# Designing a helical minibinder against ArcR

How can a small protein grip a surface where nonpolar patches lie among charged side chains and exposed backbone? Covering a nonpolar patch is usually favorable, but a polar group that loses its water needs a new partner. This is the problem posed by a site on ArcR, a probable HTH-type transcriptional regulator from Halobacterium salinarum. The binder has 88 residues and faces the site with its second and third helices.

Target sequence: MDPEAANNGEPRRITSVLNAVEIIDAIKEHRGITLQELTTELDLTKATIHTYMATLRQVGIVEQDGDGTYQLGDWFVPVSNYARNSTDLYRLGREEIDKLATQTRHTAHLVTESDGRQIVLYESMGEESVTTEYHLRMRETPRKLHTSAAGKSILAFLPEGRRETLISEIEFGTESSTPIGSPDALREQLATVRDQGYAINDEEEIHGIRSIGAPIRGRTEDVAGAVSVTAPKTRLQNAEFAGEVPALVMEAANIIEVRLETA

Starting binder: SDPETLEEIRELFNEATELMQEAHELYQKGDLESVRRLIREMLRLIFRMRELVKRLIEDSGNPELVYQASDLFYEMSQIAKELYRLVH

Predicted structure:
Amino acid sequence: MDPEAANNGEPRRITSVLNAVEIIDAIKEHRGITLQELTTELDLTKATIHTYMATLRQVGIVEQDGDGTYQLGDWFVPVSNYARNSTDLYRLGREEIDKLATQTRHTAHLVTESDGRQIVLYESMGEESVTTEYHLRMRETPRKLHTSAAGKSILAFLPEGRRETLISEIEFGTESSTPIGSPDALREQLATVRDQGYAINDEEEIHGIRSIGAPIRGRTEDVAGAVSVTAPKTRLQNAEFAGEVPALVMEAANIIEVRLETA
Amino acid sequence: SDPETLEEIRELFNEATELMQEAHELYQKGDLESVRRLIREMLRLIFRMRELVKRLIEDSGNPELVYQASDLFYEMSQIAKELYRLVH
């Protein structure tokens, strides 16, 4: 199917570019993929996919292992570094994330929002950090904002119209990656976040994992991103979780916020 | 106005020091549950101060006032850490 469905004067979309992006996404999601698996995942013939892969390999976007498995190529490394390093949030925030990780001894994140999804810009590992499934997901997969402490802190401080639009796009009650069961339940949590200035994730996404997040707001009504600290429950006990860590997270967020506003 | 906003920030800082004094008294009495309640109140003061600092930056653009406000916020954060240590 090649006809573009552009309406109302919007530019025509180029199907081959969209297909190439879908292929890239599939490789990432499956952590490597075979040609056969791609034909199952995409509505394209094996011959057509083979042609895309030949082109993507020629430019270095895709590589093929000796067993025929396709992986993302090294082309993405310098491109992603450039994209990240070009943001004021990363440049002005990364040092504070390092300090936060040192102070808490746990994993700290600098998070931004793009198109209603959270993206990890920087991760710093404190002395007592351990790698978890949560940390791996945070680094690799843009996720909807309601699923994490960092994301909830962003969502809570977005302009109301945008916040409500994003809430309307969430499928509740399907037992997705969060126990939040309804839009009203989420709105209640977000109201608490706005009242106290930080968000909590207490084993809501992953059993045994806790996190605290706070927004980094910009000069306008928008939110630039968030700061968060995440640790296993056994390493982040109730006293720290309810007192010291929220204070440190808000302090780090404030420093970054001031730097963004005065740079 | 910018001087009024900075004065509100100073008033919040004073409130934080009063909270800390109250926490020490409650700690000496062994009333740790009340000390934990004061920790929650301190977190609210920290958030309120963040709101005032943001307003100062947006309204003023005066680096001197922003610097003074940031110093007070840093000092308040140190008080909060001290308060937390009473129950940790």

Every structure and outcome here is computed, and none comes from a binding experiment. Each design is made from the baseline, the best binder so far, and compared with it.

## Around the target's Glu251 and Asn254

What does F73Q do? The binder's Phe73, on helix 3, rests against the target's Glu251 and Asn254.

Result: Predicted binding is reduced, and the starting binder remains the baseline. The design cannot be placed on the target with confidence. Although both neighbors have polar tips, their carbon atoms may be better served by a nonpolar partner than by an amide.

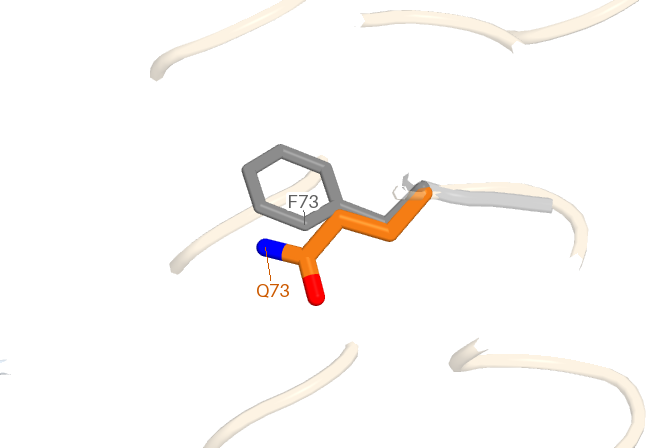
F73Q is shown with the old side chain in gray and the new one in orange, while blue marks target residues wherever a close-up includes them. Only one of the repeated predictions is pictured each time, with dashes for its possible hydrogen bonds; a bond that most other predictions lack is treated as absent in the text.

What happens with V53S? Val53, on the binder's helix 2, only grazes the target's Asn254 and Val258.

Result: Serine reduces predicted binding and is not kept. No reliable pose emerges, and valine's faint contacts do little to explain why. It may shield neighboring interactions from water or support the binder's own packing.

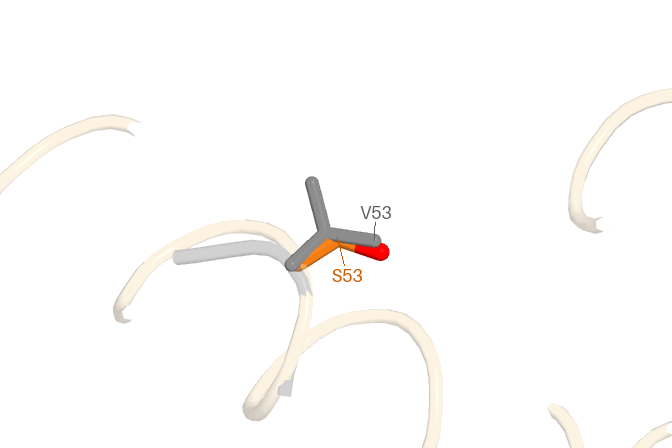
The V53S substitution is shown on the binder's helix 2.

How does Y74H fare? The binder's Tyr74, on helix 3, makes only glancing contact with the target's Glu251.

Result: Predicted binding is greatly improved, and this design becomes the baseline. His74 forms a hydrogen bond to Glu251, as the binder's Ser77 now does too. The smaller ring probably puts a hydrogen bond donor where the carboxylate can reach it. That seems to outweigh the packing lost by the binder's Leu43 and Tyr84 against the target's Met250 and Glu240, respectively.

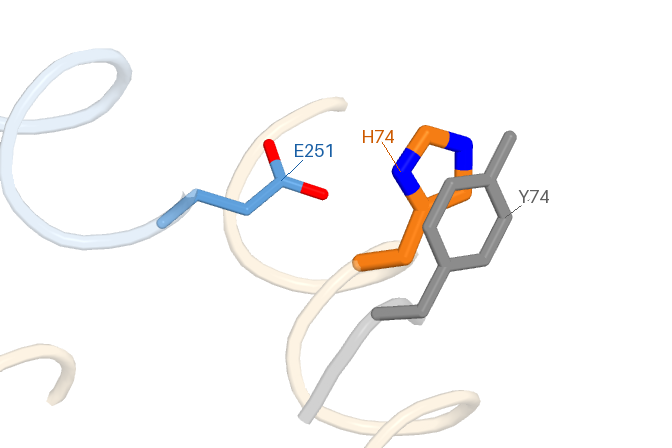
Y74H is shown beside the target's Glu251.

What does F73Q do with His74 in place? The binder's Phe73 still lies against the target's Glu251 and Asn254.

Result: There is a large reduction in predicted binding, so Phe73 stays. The modelled placement is again uncertain, which suggests that the neighboring histidine cannot make up for lost nonpolar packing.

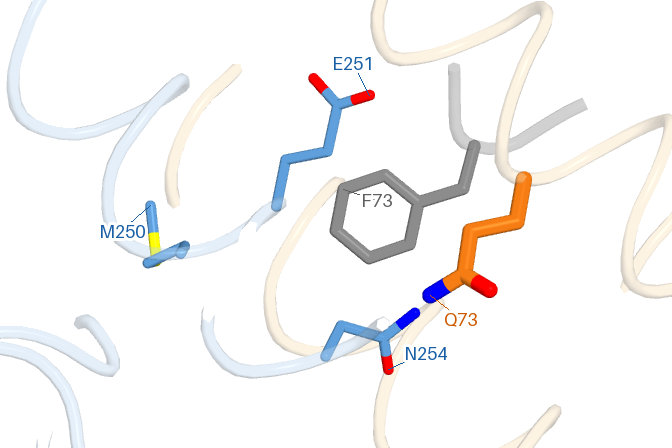
F73Q is shown with the target's Met250, Glu251 and Asn254.

## The middle of the site

What is the effect of R50Y? Arg50, on the binder's helix 2, lies along the target's Met250, Ala253 and Asn254. It forms a salt bridge with Glu257 and a hydrogen bond to the backbone of Pro215, despite the nearby positive charge of the target's Arg217.

Result: Predicted binding is sharply reduced, and the baseline stands. The binder takes a different pose, with Tyr50 hydrogen bonding to the target's Glu96 and touching Glu251, Ala252 and Ile255. A rigid, neutral ring probably cannot reproduce arginine's pairing of a flexible stem with a charged tip.

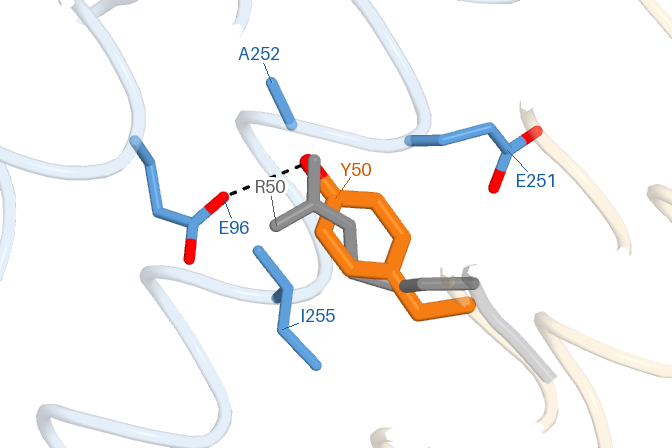
R50Y is shown with the target's Glu96, Glu251, Ala252 and Ile255.

What about F73H? This puts a smaller, polar ring where the binder's Phe73 meets the target's Glu251 and Asn254.

Result: Histidine greatly reduces predicted binding and is set aside. His73 keeps both contacts and even adds a hydrogen bond to Asn254. Among shifts elsewhere, the binder's Ser77 loses its bond to Glu251, and its Ile46 leaves the target's Ala247. The added bond may not repay the cost of stripping water from a polar ring.

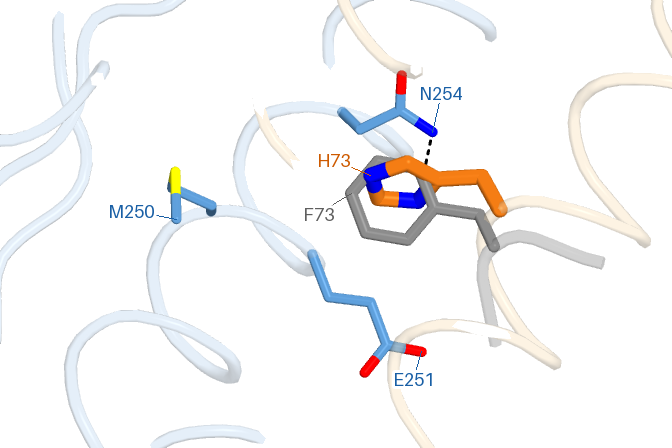
F73H is shown with the target's Met250, Glu251 and Asn254.

And F73L? Here a branched hydrocarbon replaces the same binder ring, which lies against the target's Glu251 and Asn254.

Result: Predicted binding is improved, and Leu73 joins His74 in the baseline. Leucine touches the same target residues. The binder's Leu43 regains the target's Met250, while its Tyr67 now meets Val258 and hydrogen bonds to Thr262. Taken with glutamine and histidine, this suggests that position 73 needs to be nonpolar but not aromatic, and that leucine lets helix 3 settle more comfortably.

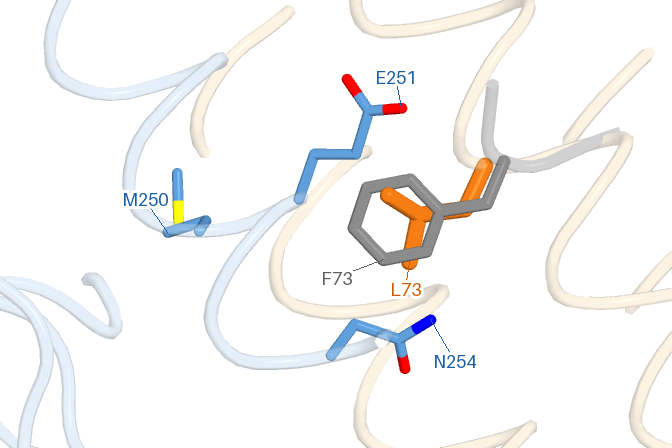
F73L is shown with the target's Met250, Glu251 and Asn254.

## Along the helices and out to the rim

What do F47Y, L73R and Y84H do together? The binder's Phe47 sits against the target's Phe157, Asp195, Gln196 and Gly197. Its Leu73 covers Glu251 and Asn254, and its Tyr84 rests on Ala239, Glu240 and Glu244.

Result: The combination strongly reduces predicted binding, and none of it is carried forward. No dependable complex is modelled. A charge at position 73 is a plausible cause, given the other polar residues tried there, but the three effects cannot be separated.

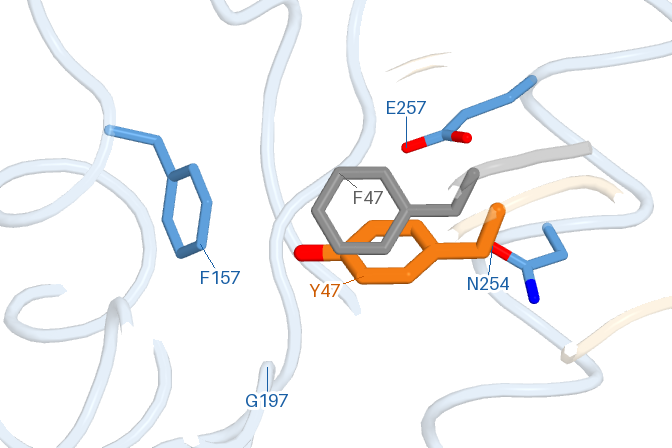
F47Y is shown with the target's Phe157, Gly197, Asn254 and Glu257.

How does I57M compare? Ile57, on the binder's helix 2, leans on the target's Val258 and Glu261.

Result: Predicted binding is essentially unchanged, so the baseline keeps isoleucine. Met57 holds the same contacts and also reaches the target's Glu257. Elsewhere, hydrogen bonds appear to the target's Gln237 and the backbone of Thr220, with no clear benefit. Either nonpolar side chain seems adequate here.

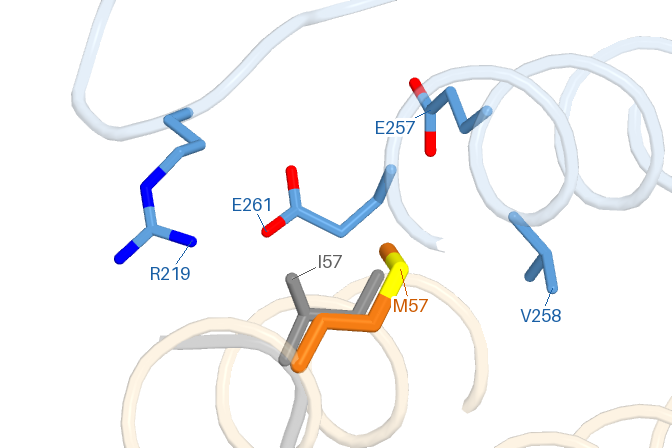
I57M is shown with the target's Arg219, Glu257, Val258 and Glu261.

What follows from R50Q with H88W? The binder's Arg50 links the target's Pro215 backbone and Glu257, whereas His88, at the end of the binder chain, has no lasting contact with the target.

Result: Predicted binding is greatly reduced, and both substitutions are dropped. The design finds no trustworthy pose. Glutamine is shorter than arginine and cannot form the salt bridge, making R50Q the likelier cause, though the tryptophan may contribute.

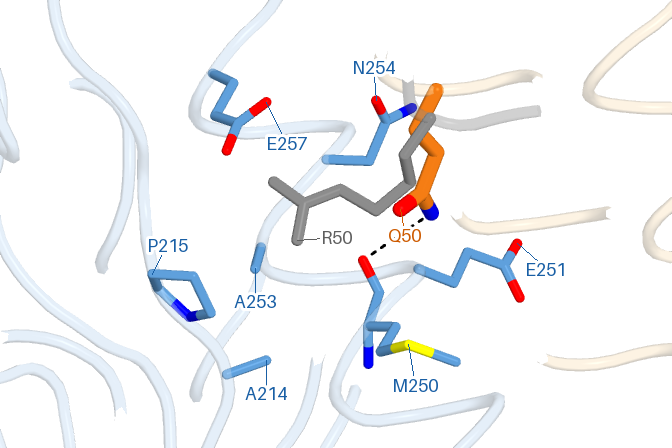
R50Q is shown with target residues including Pro215, Met250, Asn254 and Glu257.

## The face of helix 2 and its surroundings

What happens when F47W, K54R and S77A are combined? The binder's Phe47 touches the target's Phe157 and the stretch from Asp195 to Gly197. Its Lys54 hydrogen bonds to the backbone of Gly218, and its Ser77 contacts Ala247 and bonds to Glu251.

Result: Together they improve predicted binding, and all three enter the baseline. Trp47 lies against the target's Phe157, Gln196, Gly197 and Arg217 and hydrogen bonds to the backbone at Arg194 and Asp195, plausibly through the ring NH that phenylalanine lacks. Arg54 keeps the Gly218 bond and adds a salt bridge to the target's Glu257, although it presses against the like-charged Arg217. Ala77 touches Ala247 and Glu251 without serine's hydrogen bond. The new polar contacts may explain the gain, but no single substitution can be credited.

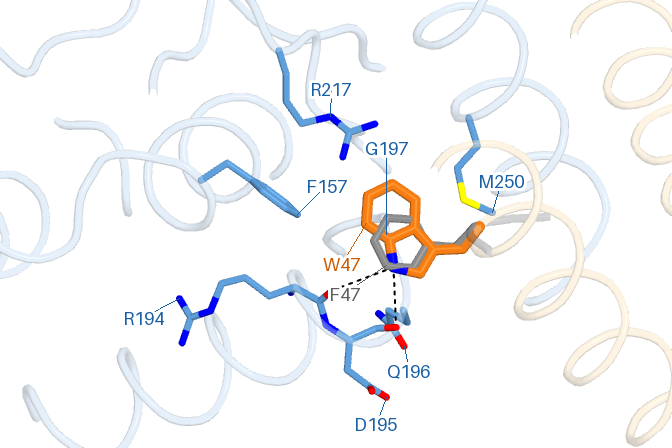
F47W is shown with target residues including Phe157, Arg194, Asp195, Gln196, Gly197 and Arg217.

How does W47N with R50Y fare? The binder's Trp47 covers the patch around the target's Phe157 and Gly197, and its Arg50 engages Pro215 and Glu257.

Result: Predicted binding is heavily reduced, leaving the baseline as it is. No convincing placement is found. R50Y is unfavorable alone in an earlier baseline, so the role of Asn47 is unclear, although so small a side chain is unlikely to cover the same surface.

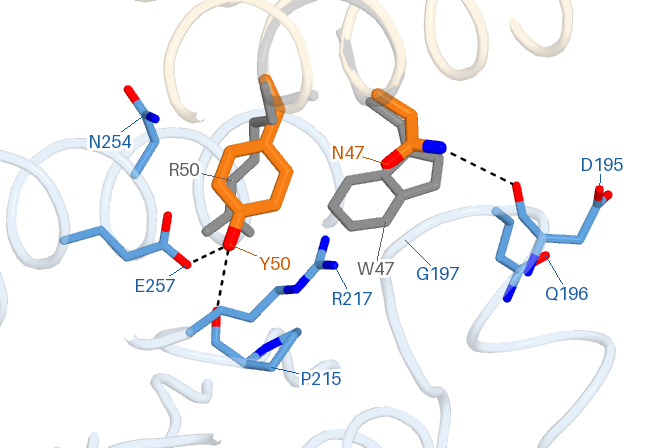
R50Y and W47N are shown with target residues including Asp195, Gly197, Pro215, Arg217 and Glu257.

What does I46W do? The binder's Ile46 fits against the target's Ala247 and Met250.

Result: Tryptophan reduces predicted binding by a wide margin, and Ile46 is retained. The binder adopts another pose, in which Trp46 meets the target's Asn254, Val258 and Glu261 and hydrogen bonds to Glu257. The original space is probably too tight for the double ring.

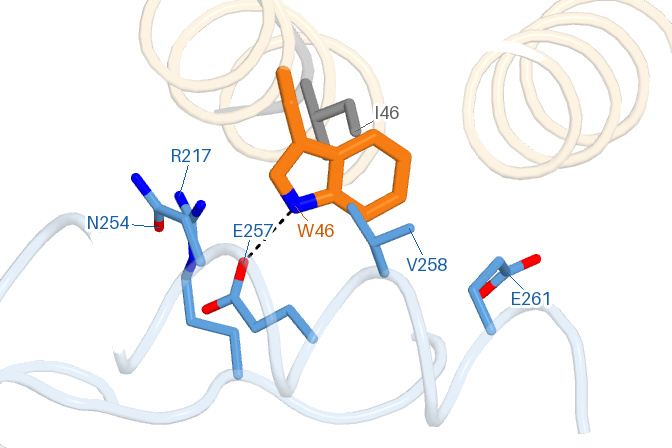
I46W is shown with the target's Arg217, Asn254, Glu257, Val258 and Glu261.

What is the effect of I46V with R54H? The binder's Ile46 contacts the target's Ala247 and Met250, while its Arg54 lies on Arg217 and bonds to Glu257 and the Gly218 backbone.

Result: Predicted binding is greatly reduced, and neither substitution is kept. Val46 reaches only Met250, and His54 touches Arg217 but makes neither polar link. The binder's Leu43 also slides from Met250 toward the target's Ala242 and Gly243. Both new side chains may be too short, but their shares of the loss are unknown.

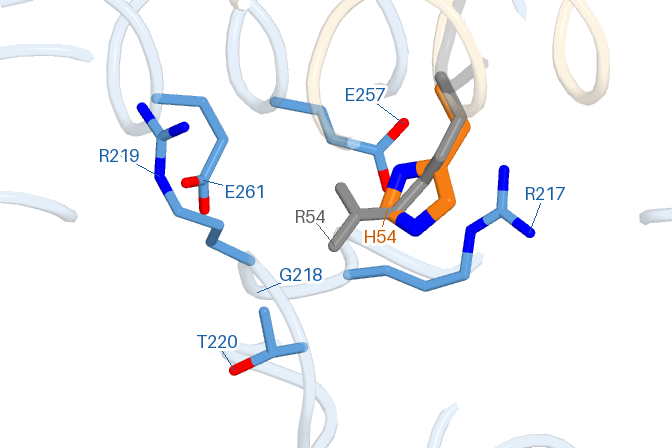
R54H is shown with the target's Arg217, Gly218, Arg219, Thr220, Glu257 and Glu261.

## The whole interface

The best design overall carries F47W, K54R, F73L, Y74H and S77A, and its predicted binding is greatly improved over the start, with a confidently modelled interface.

Final binder: SDPETLEEIRELFNEATELMQEAHELYQKGDLESVRRLIREMLRLIWRMRELVRRLIEDSGNPELVYQASDLLHEMAQIAKELYRLVH

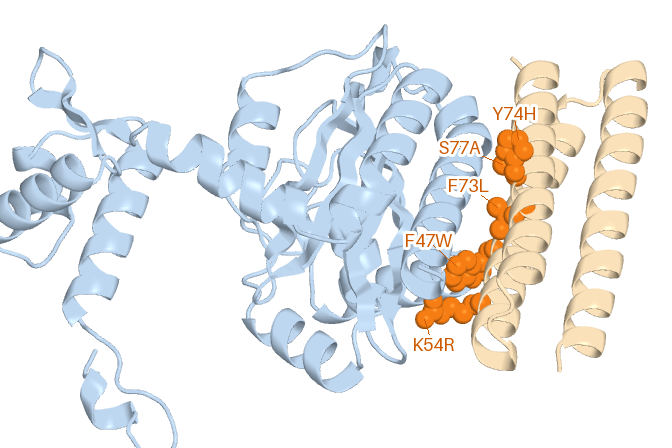
The final complex is shown with the target in pale blue, the binder in pale orange and the side chains that differ from the start as orange spheres.

What does ArcR want from a binder? On binder helix 3, the predictions favor histidine at 74 to hydrogen bond with the target's Glu251, beside a nonpolar residue at 73, where leucine does best of those tried. On helix 2, they favor arginine at 50 to span the target's Pro215 backbone and Glu257, and isoleucine at 46 against Ala247 and Met250. Valine is preferred to serine at 53, while 57 accepts isoleucine or methionine. The binder's Trp47, Arg54 and Ala77 are favored as a set, offering a broad ring that bonds to backbone, a long positive side chain and a small nonpolar one.

The predictions argue against polar residues at 73, a bulky ring at 46, giving up arginine at 50, and shortening 46 and 54 together. They also suggest that an extra hydrogen bond helps little unless the side chain making it suits its surroundings.